# Designing a minibinder for a Rieske domain

How does a small protein grip a surface that mixes long, positively charged arginines with greasy side chains and exposed backbone? That is the problem posed by this loop-rich site on a Rieske domain-containing protein from Hyphomicrobiaceae. The structures here are models, so read every binding effect as computed rather than measured.

Target sequence: MGLDDNETAENWTVVATVPDVPINGLQEVHFGRHVILLVNFENEIRAFQGLCPHQLARLGEGMLVDDMIQCPRHLARFSLADGSCSGGWQLAPLRRYEVQIEDGNILLKDPLVALE

Starting binder, 94 residues: QPYESYFAYVTIIDKNGEETNYLVELEDGEVTAELLNEYMEPIEERDLPEEHKKVLRKILRKNRGKKPLVINLHLDEKGEIEAVEIDGKFPLNQ

Predicted complex (target, then binder):
């Protein structure tokens, strides 16, 4: 709804392969000018905003703590389920992006559109 | 797509600690900046002071072909740069 009502045909661009993302781990990738975080959790690939809202720390240099992304610099945590911040911080939720897997390739929609 | 990049994510931090985030690019010697929203998405082009652009231009030129940078510019009471952090480190420690 809303911003998804665009007039252009959607394209999908390969940004990595599944082996590029460590099992239960994080992988930073770059999509145009966007910094994207790929997460492999319980054999499911998810994509998030790769920069922490606080001072733009690189989330890919952090870690997964259970089902949460933990920022390496400020230790804010973000849920894999909806990107929401926790752990005593009041930061904006991380954007989440649709991912498709095709023949072991990880694809992102071009142009990039956030999930609700 | 090439990893080579002449852009950075920049936070300008004033003397009161107020932060403003920008996506900054260098192309053909020109520095352009776009204000970022809370999701780190560009929403509006902004002019930066020439002093800030000179510093950013130098940093971007030195880091050509590397991963996107995160730069924090700390301003004094006059709005002049008193410190620069690149990926959370001051340049003398890199």
């Amino acid at each position: 709804m809303g911003l998804d009502d665009n007039e252009t045909a959607e394209n999908w661009t390969v940004v990595a392969t599944v082996p590029d993302v460590p099992i239960n781990g994080l992988q930073e990738v770059h999509f145009g000018r966007h910094v994207i975080l790929l997460v492999n959790f319980e054999n499911e690939i998810r994509a998030f905003q790769g920069l922490c809202p606080h001072q733009l720390a690189r989330l890919g240099e952090g870690m997964l703590v259970d089902d949460m992304i933990q920022c390496p610099r400020h230790l804010a945590r973000f849920s894999l389920a909806d990107g929401s911040c926790s752990g005593g911080w009041q930061l904006a939720p991380l954007r989440r992006y649709e991912v498709q897997i095709e023949d072991g390739n990880i694809l992102l929609k071009d142009p990039l559109v956030a999930l609700e | 797509q090439p990893y080579e990049s002449y852009f950075a994510y920049v936070t300008i931090i004033d003397k009161n600690g107020e932060e403003t985030n920008y996506l900054v690019e260098l192309e053909d010697g020109e520095v352009t900046a776009e204000l970022l929203n809370e999701y780190m998405e560009p929403i509006e082009e902004r002019d930066l002071p020439e002093e800030h652009k000179k510093v950013l231009r130098k940093i971007l030129r030195k880091n050509r072909g590397k991963k996107p940078l995160v730069i924090n510019l700390h301003l004094d009471e006059k709005g002049e740069i008193e410190a620069v952090e690149i990926d959370g480190k001051f340049p003398l420690n890199q």

Each round makes substitutions in the best design so far and is compared with it. Residues belong to the binder unless marked as the target's.

## The arginines and their neighbours

Round 1. Does L23M+E85N improve binding? Prediction: no, it is roughly neutral. On strand 2, methionine rests against target R33 as leucine does. On strand 6, asparagine gives up the salt bridge to target R73, which suggests that this charge pair is dispensable.

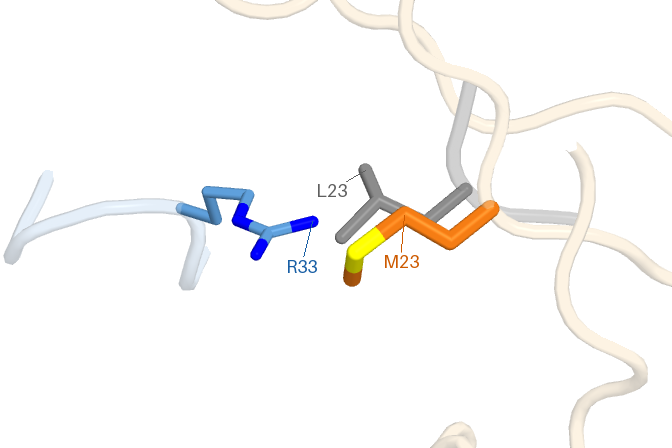
L23M beside target R33, with the old side chain gray, the new one orange and target residues blue. Each close-up shows one of several predicted models, with close polar atoms joined by dashes; the text goes by what most predictions agree on, which may be fewer bonds.

Round 2. How does Y39H+K67P change binding? Prediction: it leaves binding about as is. Loop residue H39 keeps tyrosine's contact with target R95 and adds packing and a backbone hydrogen bond at target P93. In another loop, P67 leans on target H30, losing lysine's salt bridge to target E61 but also its like-charge encounter with target R58. Gains and losses may cancel.

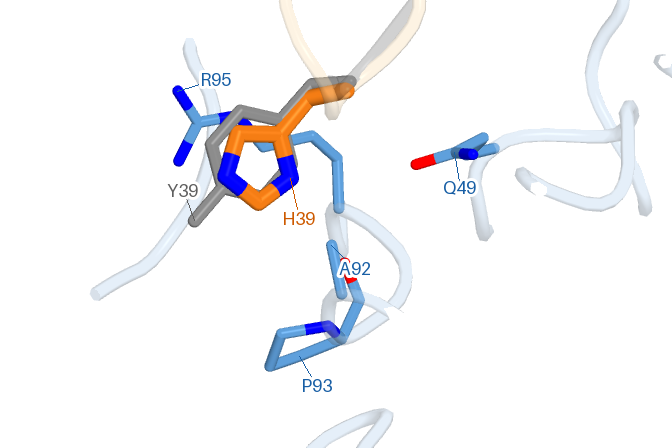
Y39H with target Q49, A92, P93 and R95.

Round 3. Would L23K+E25A+N72Q bind any differently? Prediction: yes, more weakly, and no reliable pose emerges. Strand 2 loses a hydrophobic contact and a salt bridge to target R33, while gaining a lysine that could repel it. N72, on strand 5, only grazes target Q55 and R73 beforehand, but any of the three could contribute.

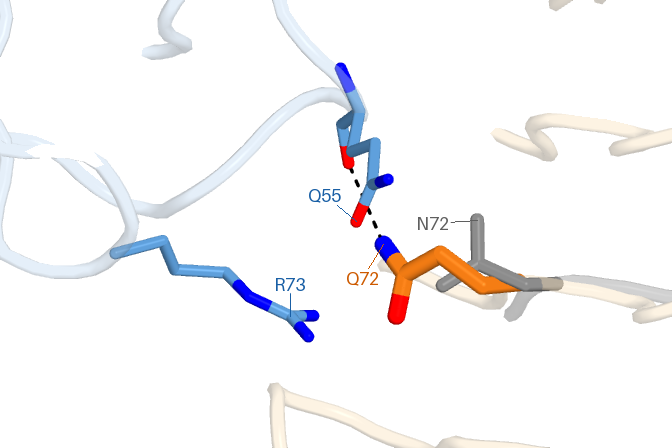
N72Q with target Q55 and R73.

Round 4. Is there any binding benefit from E38A+P68G? Prediction: no benefit, no harm. Both loop residues shrink: A38 merely brushes target A92, and G68 loses proline's packing on target H30 and V35. The backbone hydrogen bond from position 68 to target R58 survives, and new contacts with target Q55 may compensate.

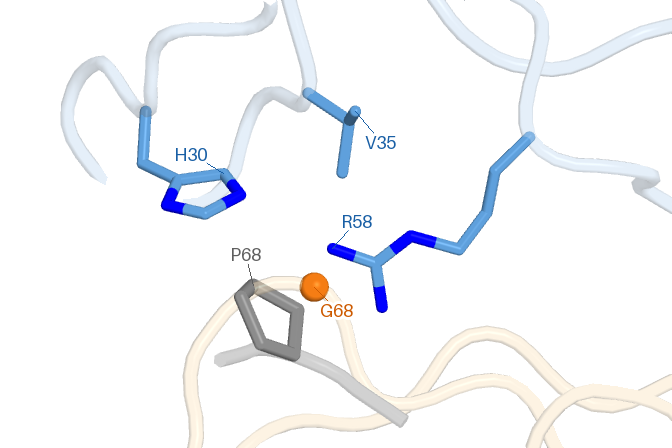
P68G with target H30, V35 and R58.

## Strand 1 and the surrounding loops

Round 5. Does F7Q+T11F+P68T improve binding? Prediction: no, it makes binding far worse. Without a dependable pose, the cause is an inference. Strand 1 loses the ring lying against target R33 and gains a bulky one at position 11, near target Q55 and L56. Branched threonine may also disturb the loop that meets target R58.

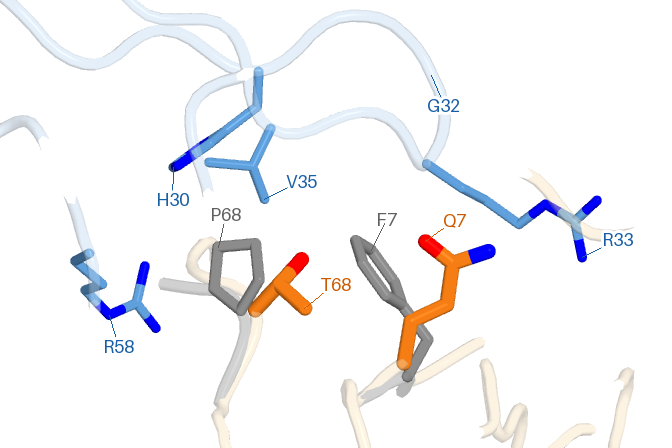
P68T and F7Q, laid onto the earlier design's pose, with target H30, G32, R33, V35 and R58.

Round 6. What does Y9M+V70R+E85R do to binding? Prediction: it erodes binding severely, leaving no convincing pose. On strand 1, Y9 packs against target V35 and L51 and hydrogen-bonds to the backbone of target R33; methionine lacks both ring and hydroxyl. One new arginine replaces strand 5's greasy contact with target L56, and the other could repel target R73.

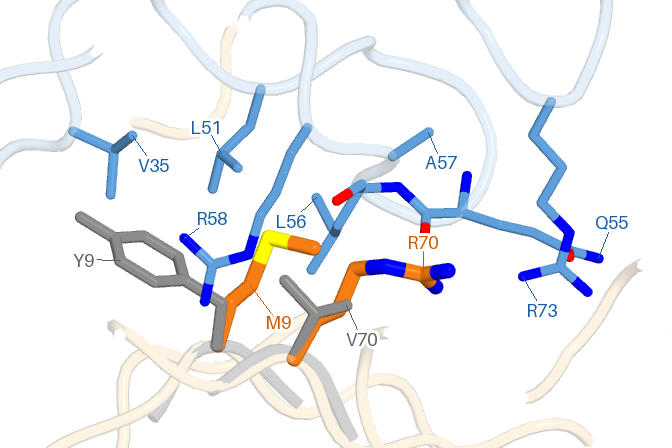
Y9M and V70R, laid onto the earlier design's pose, with target V35, L51, Q55, L56, A57, R58 and R73.

Round 7. Would Y9R+V10I+D87I bind any differently? Prediction: yes, far more weakly, with no settled pose. Arginine brings charge to tyrosine's hydrophobic seat, and loop residue 87 can no longer form its salt bridge with target R58. V10 only skims target L56, so its replacement seems a less likely cause.

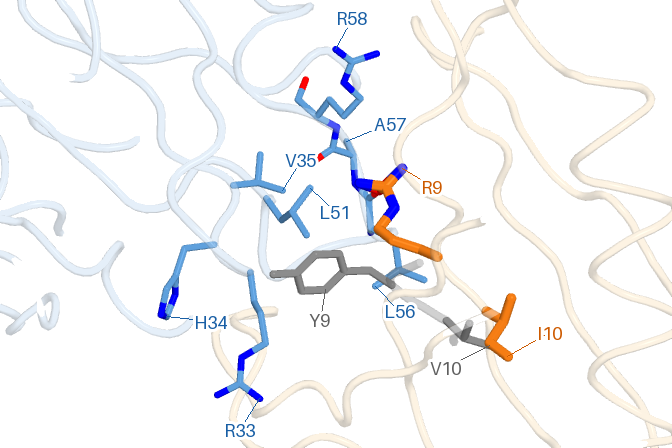
Y9R and V10I with target R33, H34, V35, L51, L56, A57 and R58.

Round 8. Does Q1I+Y39F+L69I bring any benefit? Prediction: neither benefit nor harm. Position 1 makes no lasting target contact, and loop position 69 stays at the fringe of target R58. F39 still lies against target R95, so tyrosine's hydroxyl appears unnecessary here.

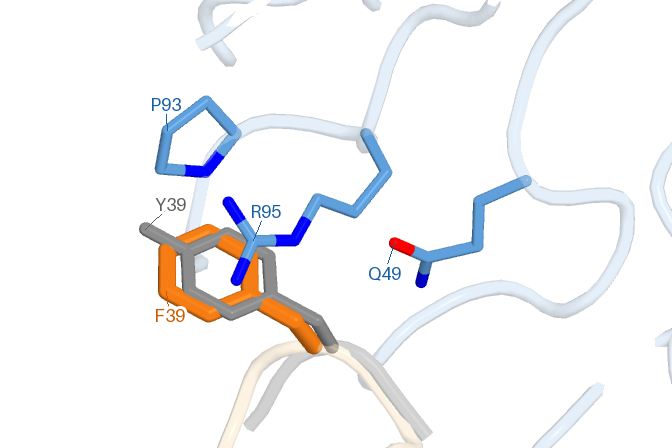
Y39F with target Q49, P93 and R95.

Round 9. Does L23Y+Y39I improve binding? Prediction: no, it is roughly neutral. Y23 keeps the contact with target R33, and I39 the one with target R95. Arginine's hydrocarbon stem can accept aromatic or aliphatic partners, which may explain the tolerance. T11 and I13 also settle against target Q55, without evident gain.

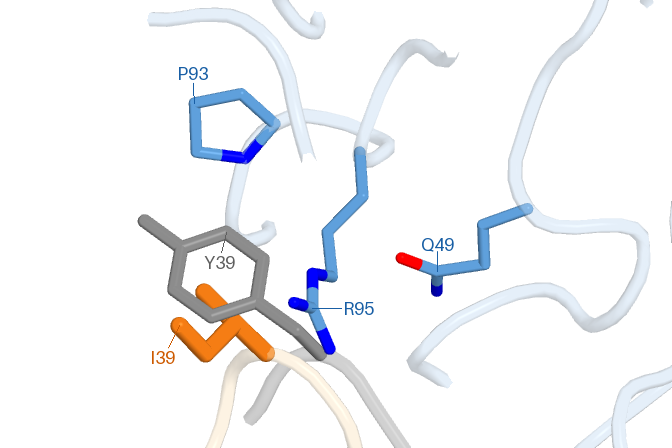
Y39I with target Q49, P93 and R95.

Round 10. How does Y9R+E34W+E38A affect binding? Prediction: it erodes binding sharply, and the pose becomes uncertain. E38A is tolerated in round 4, which points toward the other two. Tyrosine's packing and hydrogen bond are again at stake, while tryptophan on strand 3 removes a salt bridge to target R33.

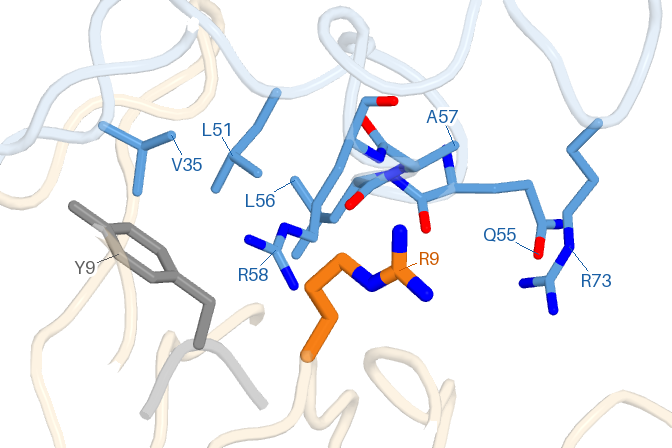
Y9R with target V35, L51, Q55, L56, A57, R58 and R73.

Round 11. Would Y39N+P68K bind any differently? Prediction: yes, far more weakly, with no trustworthy pose. Lysine puts a long cation near target R58, where proline fits against target H30 and V35. Small, polar asparagine may also cover target R95 poorly. The two effects cannot be separated.

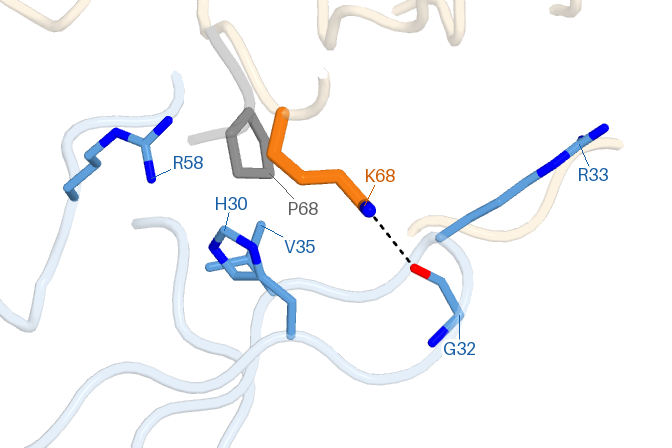
P68K with target H30, G32, R33, V35 and R58.

## Contacts around target Q49, Q55 and R58

Round 12. Is there any benefit from E38P+K67R? Prediction: yes, a large one, and this becomes the best design so far. P38 keeps the contact with target A92 and adds a backbone hydrogen bond to target Q49, perhaps because proline stiffens the loop. R67 retains the salt bridge to target E61 and adds packing on target H30. It stays close to target R58, but flat arginine tips can stack despite their like charges. Nearby, E19 gains a hydrogen bond to target H54. Neither substitution can take sole credit.

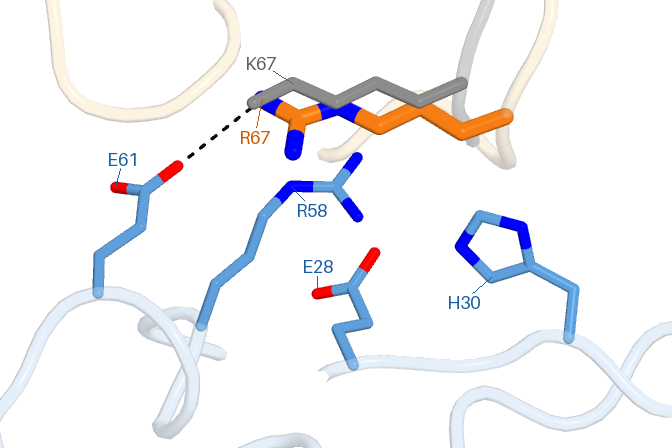
K67R with target E28, H30, R58 and E61.

Round 13. Does T11A+E18K+I71V improve binding? Prediction: yes, and all three are carried forward. Position 11 shifts its contact from target Q55 to L56, a natural partner for alanine's methyl group. E19 trades two hydrogen bonds for packing on target H54. Positions 18 and 71, on strands 2 and 5, have no steady target contact before or after, so the contacts explain the gain only partly.

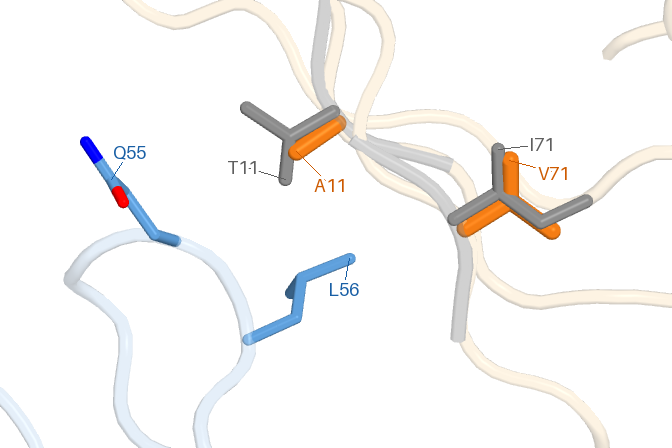
T11A and I71V with target Q55 and L56.

Round 14. What does I13V+N21D+G88R do to binding? Prediction: it leaves binding much as is. V13 on strand 1 still meets target Q55, and D21 on strand 2 still meets target L56. Loop residue R88 brings a like charge close to target R73, possibly offset by new packing of F90 on that arginine.

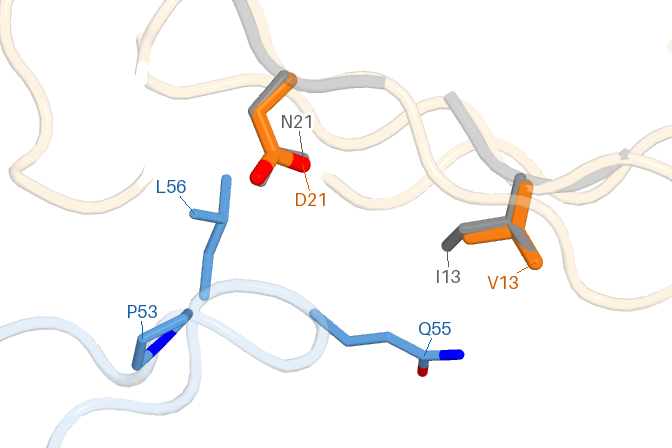
N21D and I13V with target P53, Q55 and L56.

Round 15. Would A11E+E19R bind any differently? Prediction: yes, more weakly. Glutamate at position 11 touches target Q55 and L56, placing charge against a hydrophobic side chain. On strand 2, R19 still touches target Q55 but loses the hydrogen bond to its backbone and the packing on target H54. I13 also leaves target Q55. Either substitution could be responsible.

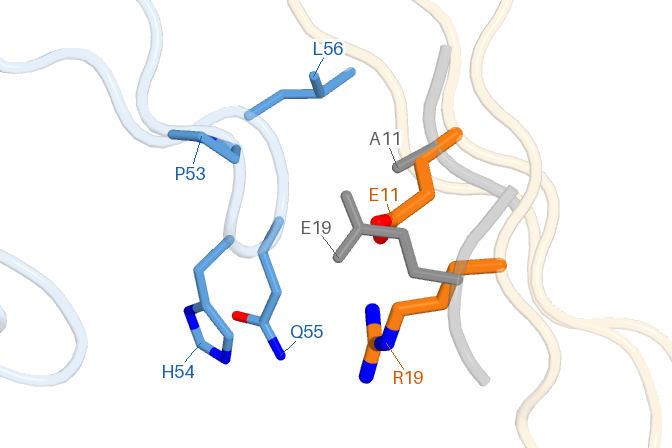
E19R and A11E with target P53, H54, Q55 and L56.

Round 16. Does E25R+E41D offer any benefit? Prediction: no benefit, no harm. The shorter loop residue D41 preserves the salt bridge to target R95. R25 gives up the one to target R33, but Y9, M40 and P42 make new contacts with that arginine and may make up for it.

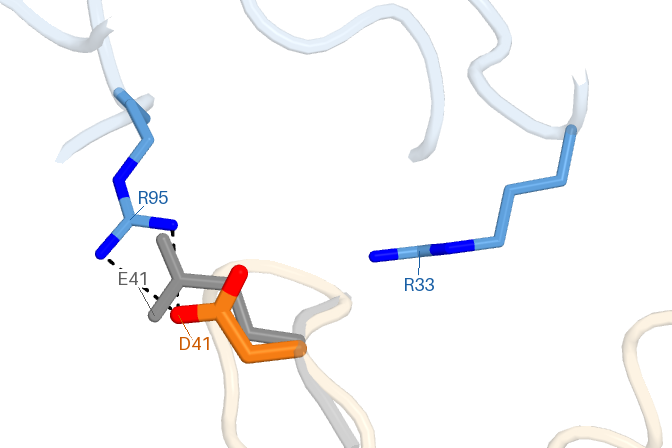
E41D with target R33 and R95.

## What this target wants from a binder

The overall best comes from round 13 and carries T11A+E18K+E38P+K67R+I71V. It is predicted to bind far better than the start, with a confidently modelled interface.

Final binder: QPYESYFAYVAIIDKNGKETNYLVELEDGEVTAELLNPYMEPIEERDLPEEHKKVLRKILRKNRGKRPLVVNLHLDEKGEIEAVEIDGKFPLNQ

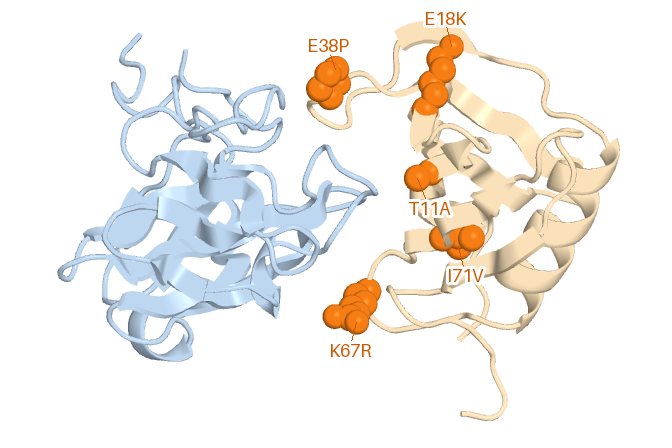
The whole final complex, with the target pale blue, the binder pale orange and side chains that differ from the start as orange spheres.

The predictions favor a largely nonpolar centre, with Y9, A11, M40 and V70 covering target L51 and L56, and F7 against target R33. Keep tyrosine at position 9, where it both packs and bonds to target backbone: every variant replacing it fares far worse, although none changes it alone. They also favor P38 together with R67, reaching target Q49 and E61, and E19 beside target H54 and Q55. Position 68 accepts proline or glycine, both bonding through their backbone to target R58.

There is more freedom at position 23, which takes leucine, methionine or tyrosine, and at 39, which takes a ring or isoleucine. Acids at 25, 41, 85 and 87 complement the target's arginines, though the salt bridges from 25 and 85 each appear expendable.

The combinations predicted to weaken binding suggest avoiding charge at 9, 11 and 70, bulk at 11, threonine or lysine at 68, arginine at 19, and the loss of several contacts to target R33 at once.